User: The target is IraD/Gp25-like domain-containing protein: MNSGMNRTTGKSLTGIDHLRQSILDILSTRIGSRVMRRDYGSRVAELIDAPVNNAFAVALYAAVAEALDKWEPRFKLKKIDFKMVEAGKVSLSFEGIYLPSGKPITMEGLLIK

The starting antibody Fv, numbered sequentially along each chain, is: VH: EVQLLQSGAELVRPGALVKLSCKASGFTFTDYTMHWVKQRPEQGLEWFGWIFPGDGDTIYDPKFQGKASITADTSSNTAYLQLSSLTSEDTAVYYCAGNSRSTWGLDYWGQGTSVTVSS VL: DVLMTQTPLSLPVSLGDQASISCRSSQSLLLLGVIEKLEWYLQKPGQSPKLLIYKASNRASGVPDRFSGSGSGTDFTLKISRVEAEDLGVYYCFQDLSQPPTFGGGTKLEIK

Structure prediction before any mutation:
């Protein structure tokens, strides 16, 4: 919704589009699954594969926050919303700050397996 | 092993420009932020910016915007801090600090570079 | 800016004493209700700072278990159960939740 600006250099659009892709890649990658980057990724996929319980939201928020804090320093996460699309698949929405510009941004509909 | 090796001490005049370096080894330079921290004589630590060498993005404390320019050269795994329009307030030790893959926070620090601004 | 207030400014101790250092932030450091974004650093005389504690209570690699961190929200404490000579120096708390990241003013741990 806030990422629709198209530029010839792709600076602002490429930056936000690149950020979205980076976040999606981090959150969708199981820790230990990358040959050259074994600590890269998140535990989100593990959480959504397991039975959902009362502590799920807290665990999900922690997994997302820890992964983005480590692997995507350009984005300061402020708020997460989620919706279970089906068993093993979650849609994430984020509010936060794109730190290089200082501007607030939102991202919606990030589907994690 | 992770190492951050900083350039040597600088003695400079007011109004001059200085460029400090921080050479990294032992980790993937483009994956992590490189931070710069200032410490004036007999004072505490003050964070003032970082660079993400993977794409060159920088963030500054607004108080240092215009004073400092942070860059990186990924071919030499070196981050740089350029300070301009130097005054006696810029006399300090400047540290580079980074996160390695193994922990949270700034777990690796350079040895510091002393900058003295004197007339 | 988030103000980080440390007390005391100077903490004289005898070796073997317990030491306690307080850090208070002007805003909550609790990210998303789950992560306390508070770190502790030690700068020994003539040395660069070194990470001791991250996420308020987790010891960094190689940090002895006599160091412990606690607290939440805006109030945090670093404790040293038995001070050794190698623990002397200046302790700083640090937040990286809000931009810009900020250090506390420091607490000097020194011999009586």
């Amino acid at each position: 919704m806030n990422s629709g600006m198209n530029r010839t250099t792709g600076k602002s659009l490429t930056g936000i589009d690149h950020l979205r892709q980076s976040i999606l890649d981090i959150l969708s990658t199981r820790i230990g699954s990358r040959v050259m980057r074994r600590d890269y990724g998140s535990r989100v996929a593990e959480l959504i594969d397991a039975p959902v319980n009362n502590a799920f939201a807290v665990a999900l928020y922690a997994a997302v926050a820890e992964a983005l804090d480590k692997w995507e320093p350009r984005f300061k996460l402020k708020k997460i919303d989620f919706k279970m699309v089906e068993a093993g698949k979650v849609s994430l929405s984020f509010e936060g700050i794109y730190l290089p510009s200082g501007k607030p941004i939102t991202m919606e509909g990030l589907l994690i397996k | 092993e992770v190492q951050l090796l900083q350039s040597g001490a600088e003695l400079v005049r007011p109004g001059a420009l200085v460029k400090l370096s921080c050479k990294a080894s032992g980790f993937t330079f483009t994956d992590y932020t490189m931070h710069w921290v200032k410490q004036r004589p007999e004072q505490g630590l003050e964070w003032f910016g970082w660079i993400f060498p993977g794409d060159g993005d920088t963030i500054y404390d607004p108080k240092f915007q215009g004073k400092a320019s942070i860059t990186a050269d990924t071919s030499s795994n070196t981050a740089y801090l350029q300070l301009s329009s130097l005054t006696s307030e810029d006399t300090a030790v400047y540290y580079c600090a980074g996160n390695s893959r193994s922990t949270w926070g700034l777990d690796y620090w350079g040895q510091g570079t002393s900058v003295t601004v004197s007339s | 800016d988030v103000l980080m207030t440390q007390t005391p400014l100077s903490l004289p101790v005898s070796l073997g004493d317990q030491a306690s250092i307080s850090c208070r932030s002007s805003q909550s450091l609790l990210l998303l209700g789950v992560i306390e974004k508070l770190e502790w650093y030690l700068q020994k005389p003539g040395q660069s700072p070194k990470l001791l504690i991250y996420k308020a209570s987790n010891r960094a690699s190689g940090v002895p278990d006599r160091f412990s961190g606690s607290g939440s929200g805006t109030d945090f404490t670093l404790k040293i159960s038995r001070v050794e000579a190698e623990d002397l120096g200046v302790y700083y708390c640090f937040q990286d939740l809000s931009q810009p990241p900020t250090f506390g003013g420091g607490t000097k741990l020194e011999i009586k």

Advisor: The structures and binding changes discussed here are computed predictions, not experimental observations.

User: What does heavy-chain S102->G / light-chain S98->E do?

Advisor: This variant is predicted to bind more tightly than the start and becomes the reference. Neither serine holds a lasting target contact. In CDR-H3, G102 makes a backbone-to-backbone hydrogen bond with the target's helical K70, perhaps because glycine lets the loop come closer. In CDR-L3, E98 forms a salt bridge with K78 on a target strand. Either swap could account for the gain.

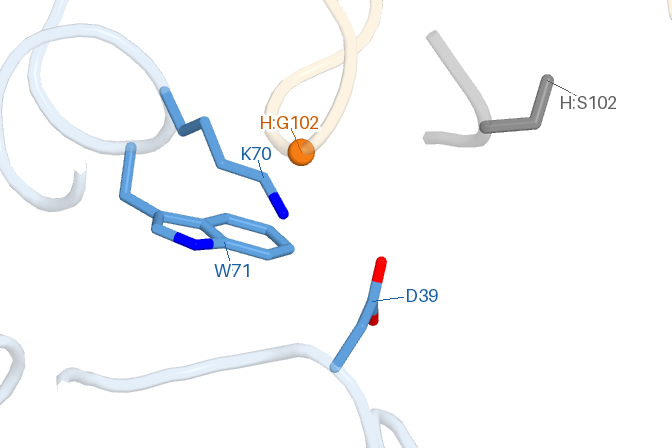
Heavy-chain S102->G near target D39, K70 and W71, with the old binder overlaid on the new pose; old side chains are gray, new ones orange and target residues blue. Dashes in these pictures mark polar contacts in a single prediction; the description keeps to bonds found in a majority of the models.

User: And heavy-chain G102->S / light-chain L32->P?

Advisor: Computed binding goes down sharply. In the reference, G102 bonds to target K70, and L32 in CDR-L1 rests against target L77, K78 and I80. Proline might distort that loop, but the variant cannot be placed reliably, so its contacts are unknown.

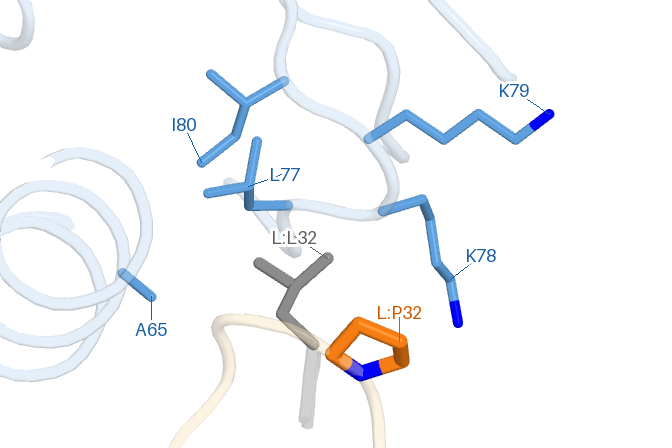
Light-chain L32->P, overlaid on the earlier pose, near target A65, L77, K78 and I80.

User: What about light-chain L31->F / V34->I, both in CDR-L1?

Advisor: That is expected to hurt. F31 lies against target L77, which leucine only grazes, and I34 reaches target Y61 as well as A62. Meanwhile, light-chain Q99 loses target L99. The extra hydrophobic bulk may disturb the fit elsewhere.

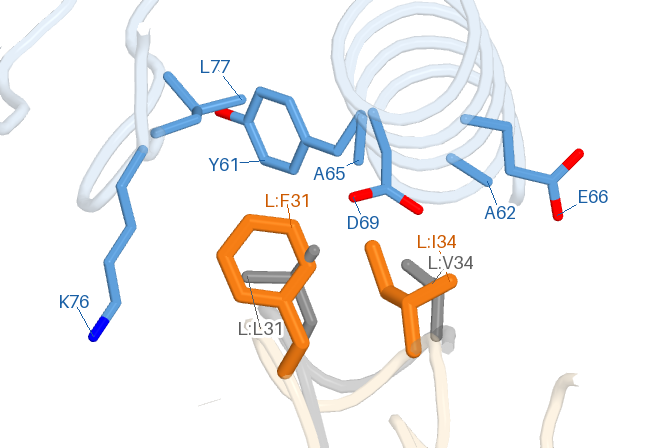
Light-chain L31->F / V34->I near target Y61, A62, D69 and L77.

User: How does heavy-chain G102->D / light-chain V34->R fare?

Advisor: It is expected to be a much weaker binder, and no trustworthy pose emerges. Charges replace both the glycine bonded to target K70 and the valine resting on the target's helical A62. That small nonpolar surface may suit arginine poorly, though this is conjecture without a pose.

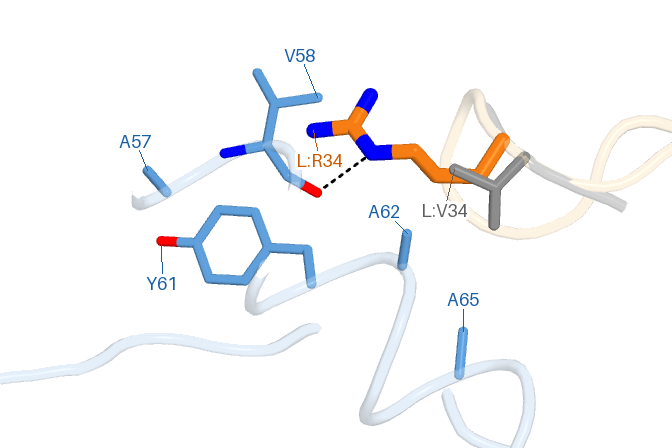
Light-chain V34->R near target V58, Y61, A62 and A65.

User: What happens with heavy-chain F52->L / R101->F?

Advisor: Computed binding stays about level, so the reference stands. In CDR-H2, L52 keeps contact with target R74 but gives up P73. In CDR-H3, F101 still lies against target W71 and P73. It loses arginine's hydrogen bond to the W71 backbone but also removes a positive charge near target R37, and these effects may cancel.

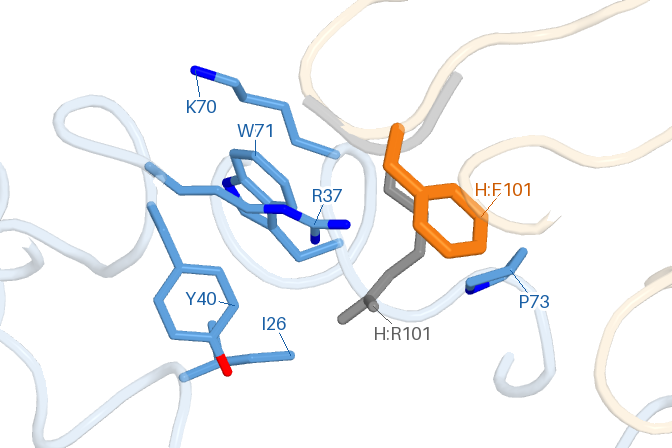
Heavy-chain R101->F near target R37, W71 and P73.

User: And heavy-chain D57->W / G102->D?

Advisor: The pair is expected to reduce affinity. In CDR-H2, D57 hydrogen-bonds to target N2 and Y98 and touches P100, while tryptophan keeps only the P100 contact. D102 loses the K70 bond, and neighbouring heavy-chain R101 lets go of target W71. Losing hydrogen bonds in both loops is a plausible cause.

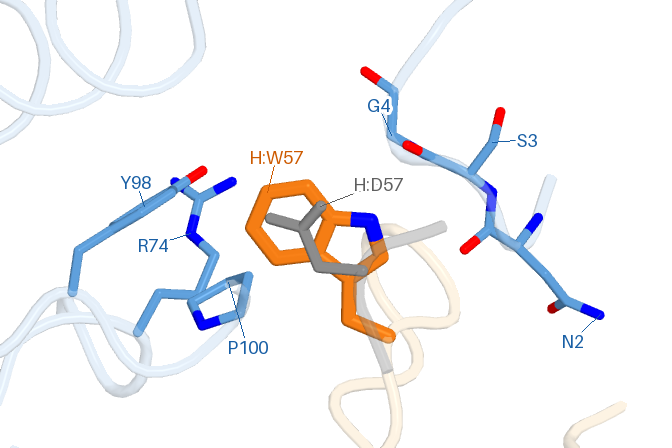
Heavy-chain D57->W near target N2, R74, Y98 and P100.

User: What about heavy-chain D55->Q / light-chain L97->D?

Advisor: Computed binding goes up, and both swaps enter the reference. In CDR-H2, Q55 trades aspartate's salt bridge with target R74 for a hydrogen bond and close contact with the target's helical H18. Heavy-chain D57 takes over the R74 bridge. In CDR-L3, L97 only brushes target K76, whereas D97 gains a salt bridge and a backbone hydrogen bond with it. An acid suits this lysine-rich strand, although the two swaps' contributions cannot be separated.

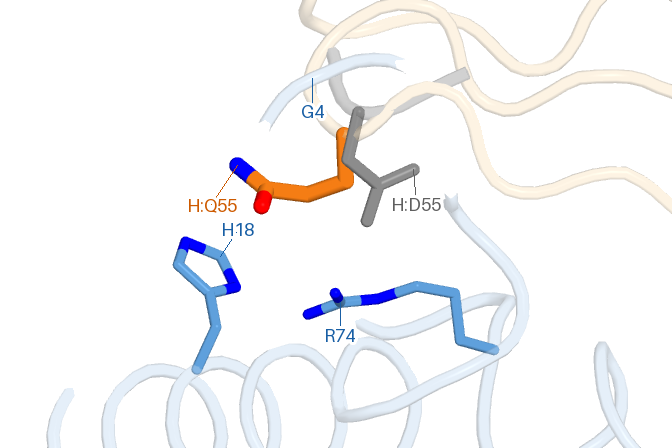
Heavy-chain D55->Q near target G4, H18 and R74.

User: How about heavy-chain Q55->D / light-chain K37->R?

Advisor: This variant is predicted to bind more weakly. D55 abandons target H18 and reclaims R74, which heavy-chain D57 then loses, suggesting that the two acids compete for one partner. In CDR-L1, R37 preserves lysine's salt bridge with target D69 but fits against it less closely. Either change could matter.

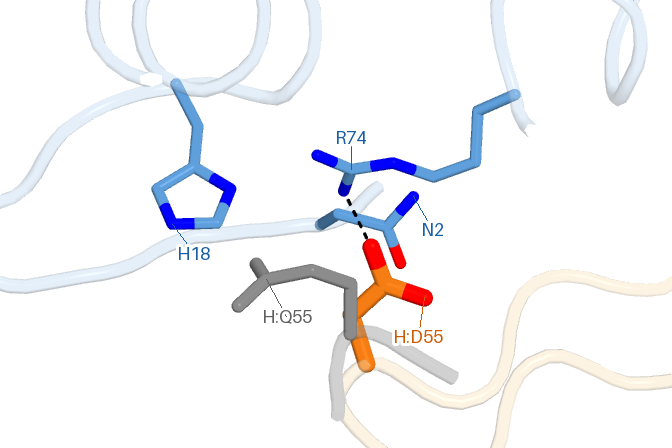
Heavy-chain Q55->D near target N2, H18 and R74.

User: What does heavy-chain F52->S / G102->W do?

Advisor: It is expected to hurt badly. Serine gives up phenylalanine's contacts with target P73 and R74, and W102 meets target D39 instead of bonding to K70. Heavy-chain Q55, D57 and R101 also lose their hydrogen bonds to target H18, Y98 and W71, respectively. The bulky tryptophan may be unseating the heavy chain.

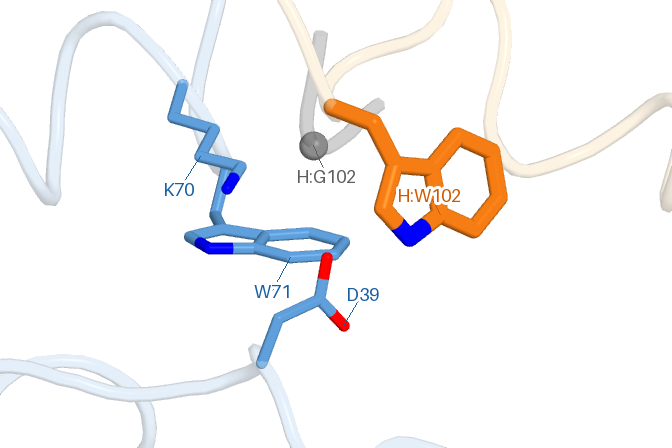
Heavy-chain G102->W near target D39, K70 and W71.

User: And heavy-chain R101->Y / light-chain E98->I?

Advisor: Computed binding goes down. Y101 lies against target R37 and W71 but lacks arginine's bond to the W71 backbone. I98 merely skims target K78, where glutamate bridges both K76 and K78. Since an earlier variant tolerates an aromatic residue at heavy-chain 101, the lost acid is the likelier cause, though it is not isolated.

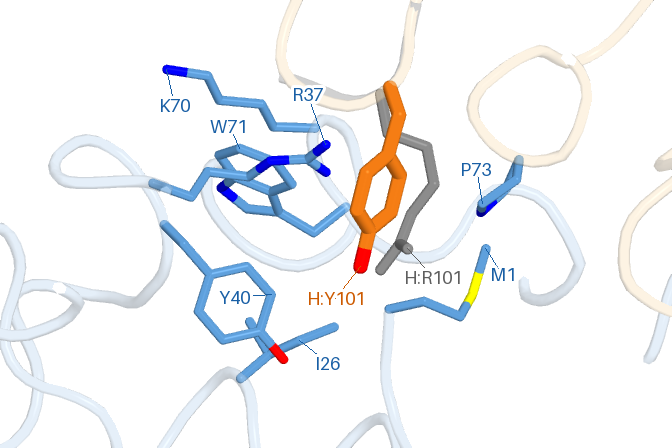
Heavy-chain R101->Y near target R37, W71 and P73.

User: What about heavy-chain D31->Q / G102->Q?

Advisor: Predicted affinity is essentially unchanged, and neither swap is kept. In CDR-H1, Q31 replaces the salt bridge to target R37 with a hydrogen bond and close contact. Q102 loses the backbone bond and only grazes target D39 and K70, while heavy-chain W104 gains contact against target D69. Glycine at 102 therefore appears not to be indispensable.

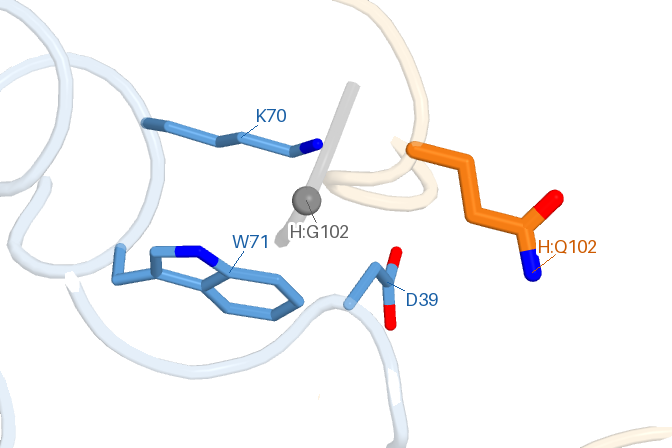
Heavy-chain G102->Q near target D39, K70 and W71.

User: How does heavy-chain G102->W / light-chain Q99->W fare?

Advisor: It is expected to be a weaker binder. In CDR-L3, W99 touches target L99 just as glutamine does, adding no partner. W102 hardly reaches target K70, and hydrogen bonds vanish between heavy-chain D57 and target Y98 and between heavy-chain W104 and target D69. Again, bulk at 102 may be disruptive.

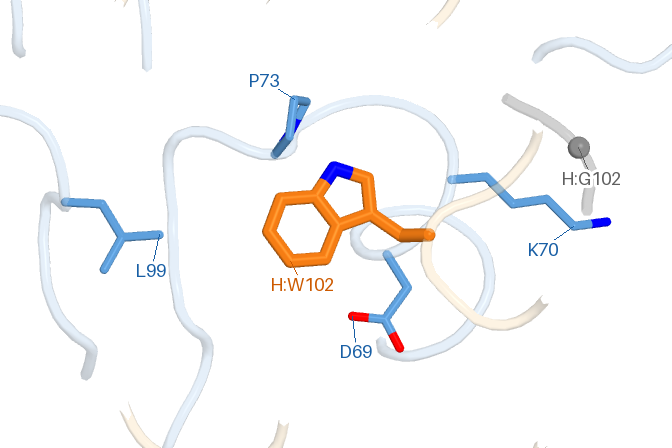
Heavy-chain G102->W near target D69, K70 and P73, with the old binder overlaid on the new pose.

User: And heavy-chain W104->Q / light-chain L32->T?

Advisor: Computed binding hardly moves, so the reference stays. W104 in CDR-H3 hydrogen-bonds to target D69 and leans on K70, while glutamine scarcely meets either. T32 keeps target L77 and K78 but loses I80. Light-chain V34 gains target A65, but the contacts do not really explain why the losses cost so little.

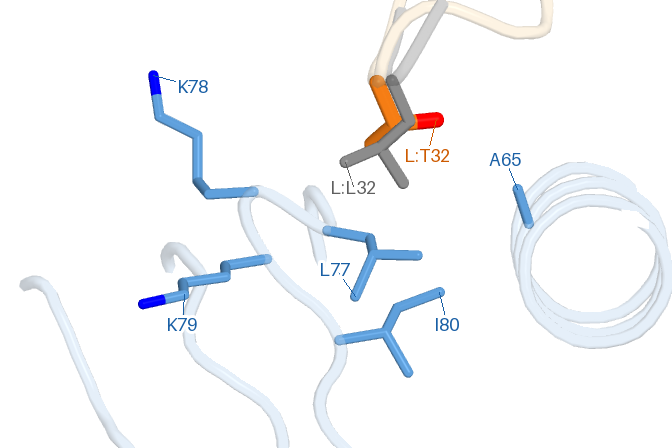
Light-chain L32->T near target A65, L77, K78 and I80.

User: What happens with heavy-chain F52->E / light-chain L32->N?

Advisor: This is expected to enhance affinity, and the variant becomes the reference. The binder shifts its pose. E52 has no persistent partner, giving up target P73 and R74, and light-chain E98 loses its bridge to target K78. N32 leaves target K78 and I80, settles against A65 and L77, and hydrogen-bonds to the L77 backbone. An amide suits an exposed strand backbone, so that bond may drive the gain, but a contribution from E52 cannot be excluded.

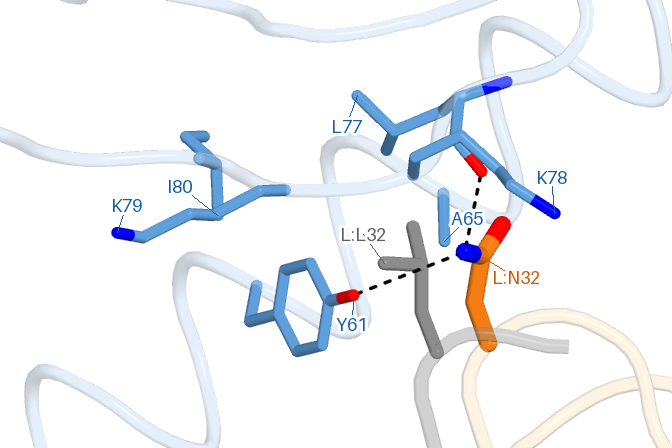
Light-chain L32->N near target A65, L77, K78 and I80.

User: What about heavy-chain G54->E / light-chain L31->R?

Advisor: It is predicted to bind about as tightly as the reference and is not carried forward. Position 54 in CDR-H2 stays clear of the target with either residue. Light-chain L31 touches target D69 and K76, and arginine there forms a salt bridge with D69 while sitting beside the positive K76. Attraction and repulsion may offset each other.

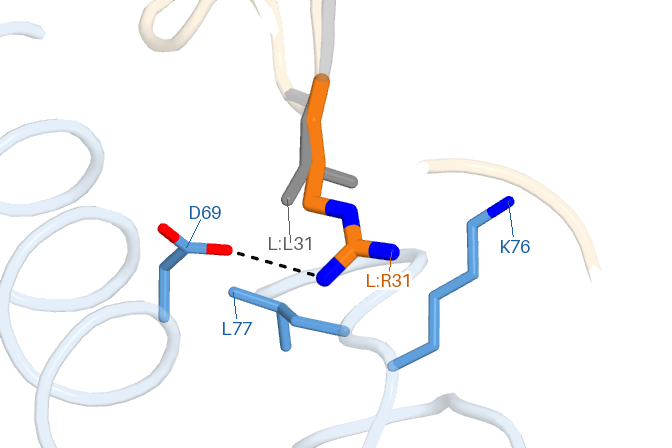
Light-chain L31->R near target D69, K76 and L77.

User: And heavy-chain D31->Y / D57->I?

Advisor: Computed binding falls steeply. Y31 touches target R37 without the salt bridge. I57 rests against target N2 and R74, losing the R74 bridge, the Y98 hydrogen bond and the P100 contact. The pose shifts, and heavy-chain Q55 and W104 lose their bonds to target H18 and D69. Leaving two target arginines without these acidic partners probably contributes.

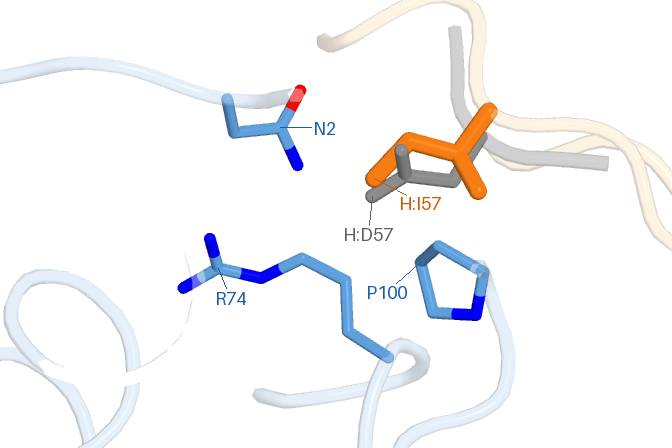
Heavy-chain D57->I near target N2, R74 and P100, with the old binder overlaid on the new pose.

User: Which design comes out best overall?

Advisor: The best carries heavy-chain F52->E / D55->Q / S102->G and light-chain L32->N / L97->D / S98->E. It is predicted to bind far more tightly than the start, with a confidently modelled interface.

Its sequence is: VH: EVQLLQSGAELVRPGALVKLSCKASGFTFTDYTMHWVKQRPEQGLEWFGWIEPGQGDTIYDPKFQGKASITADTSSNTAYLQLSSLTSEDTAVYYCAGNSRGTWGLDYWGQGTSVTVSS VL: DVLMTQTPLSLPVSLGDQASISCRSSQSLLLNGVIEKLEWYLQKPGQSPKLLIYKASNRASGVPDRFSGSGSGTDFTLKISRVEAEDLGVYYCFQDDEQPPTFGGGTKLEIK

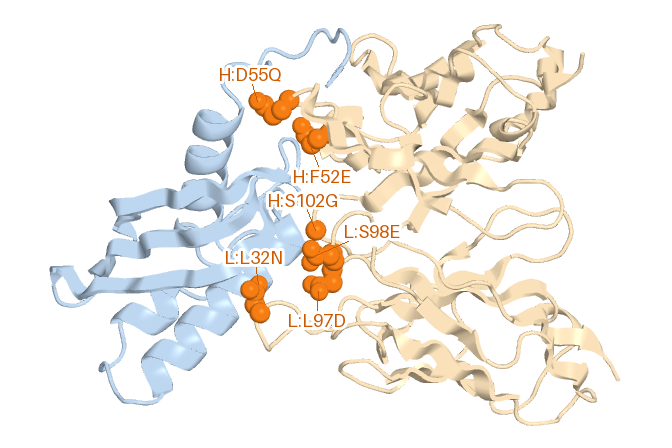
The whole final complex, with the target pale blue, the binder pale orange and side chains that differ from the start as orange spheres.

User: What does this target want from a binder?

Advisor: The predictions favor acids facing its basic residues: heavy-chain D57 at R74, light-chain D97 and E98 at K76, and heavy-chain D31 at R37, where glutamine also seems tolerated. The target's acidic D69 pairs with light-chain K37.

They also favor well-placed hydrogen bonds, from heavy-chain Q55 to target H18, heavy-chain G102 and R101 to the backbones of K70 and W71, and light-chain N32 to the backbone of L77. Nonpolar contact comes from heavy-chain W50 at target P73 and R74, heavy-chain I59 at L99 and P100, and light-chain V34 at A62.

The predictions argue against tryptophan or aspartate at heavy-chain 102, hydrophobic replacements for heavy-chain D57 or light-chain E98, and larger residues at light-chain 34. Because every swap comes paired with another, each of these preferences remains an inference.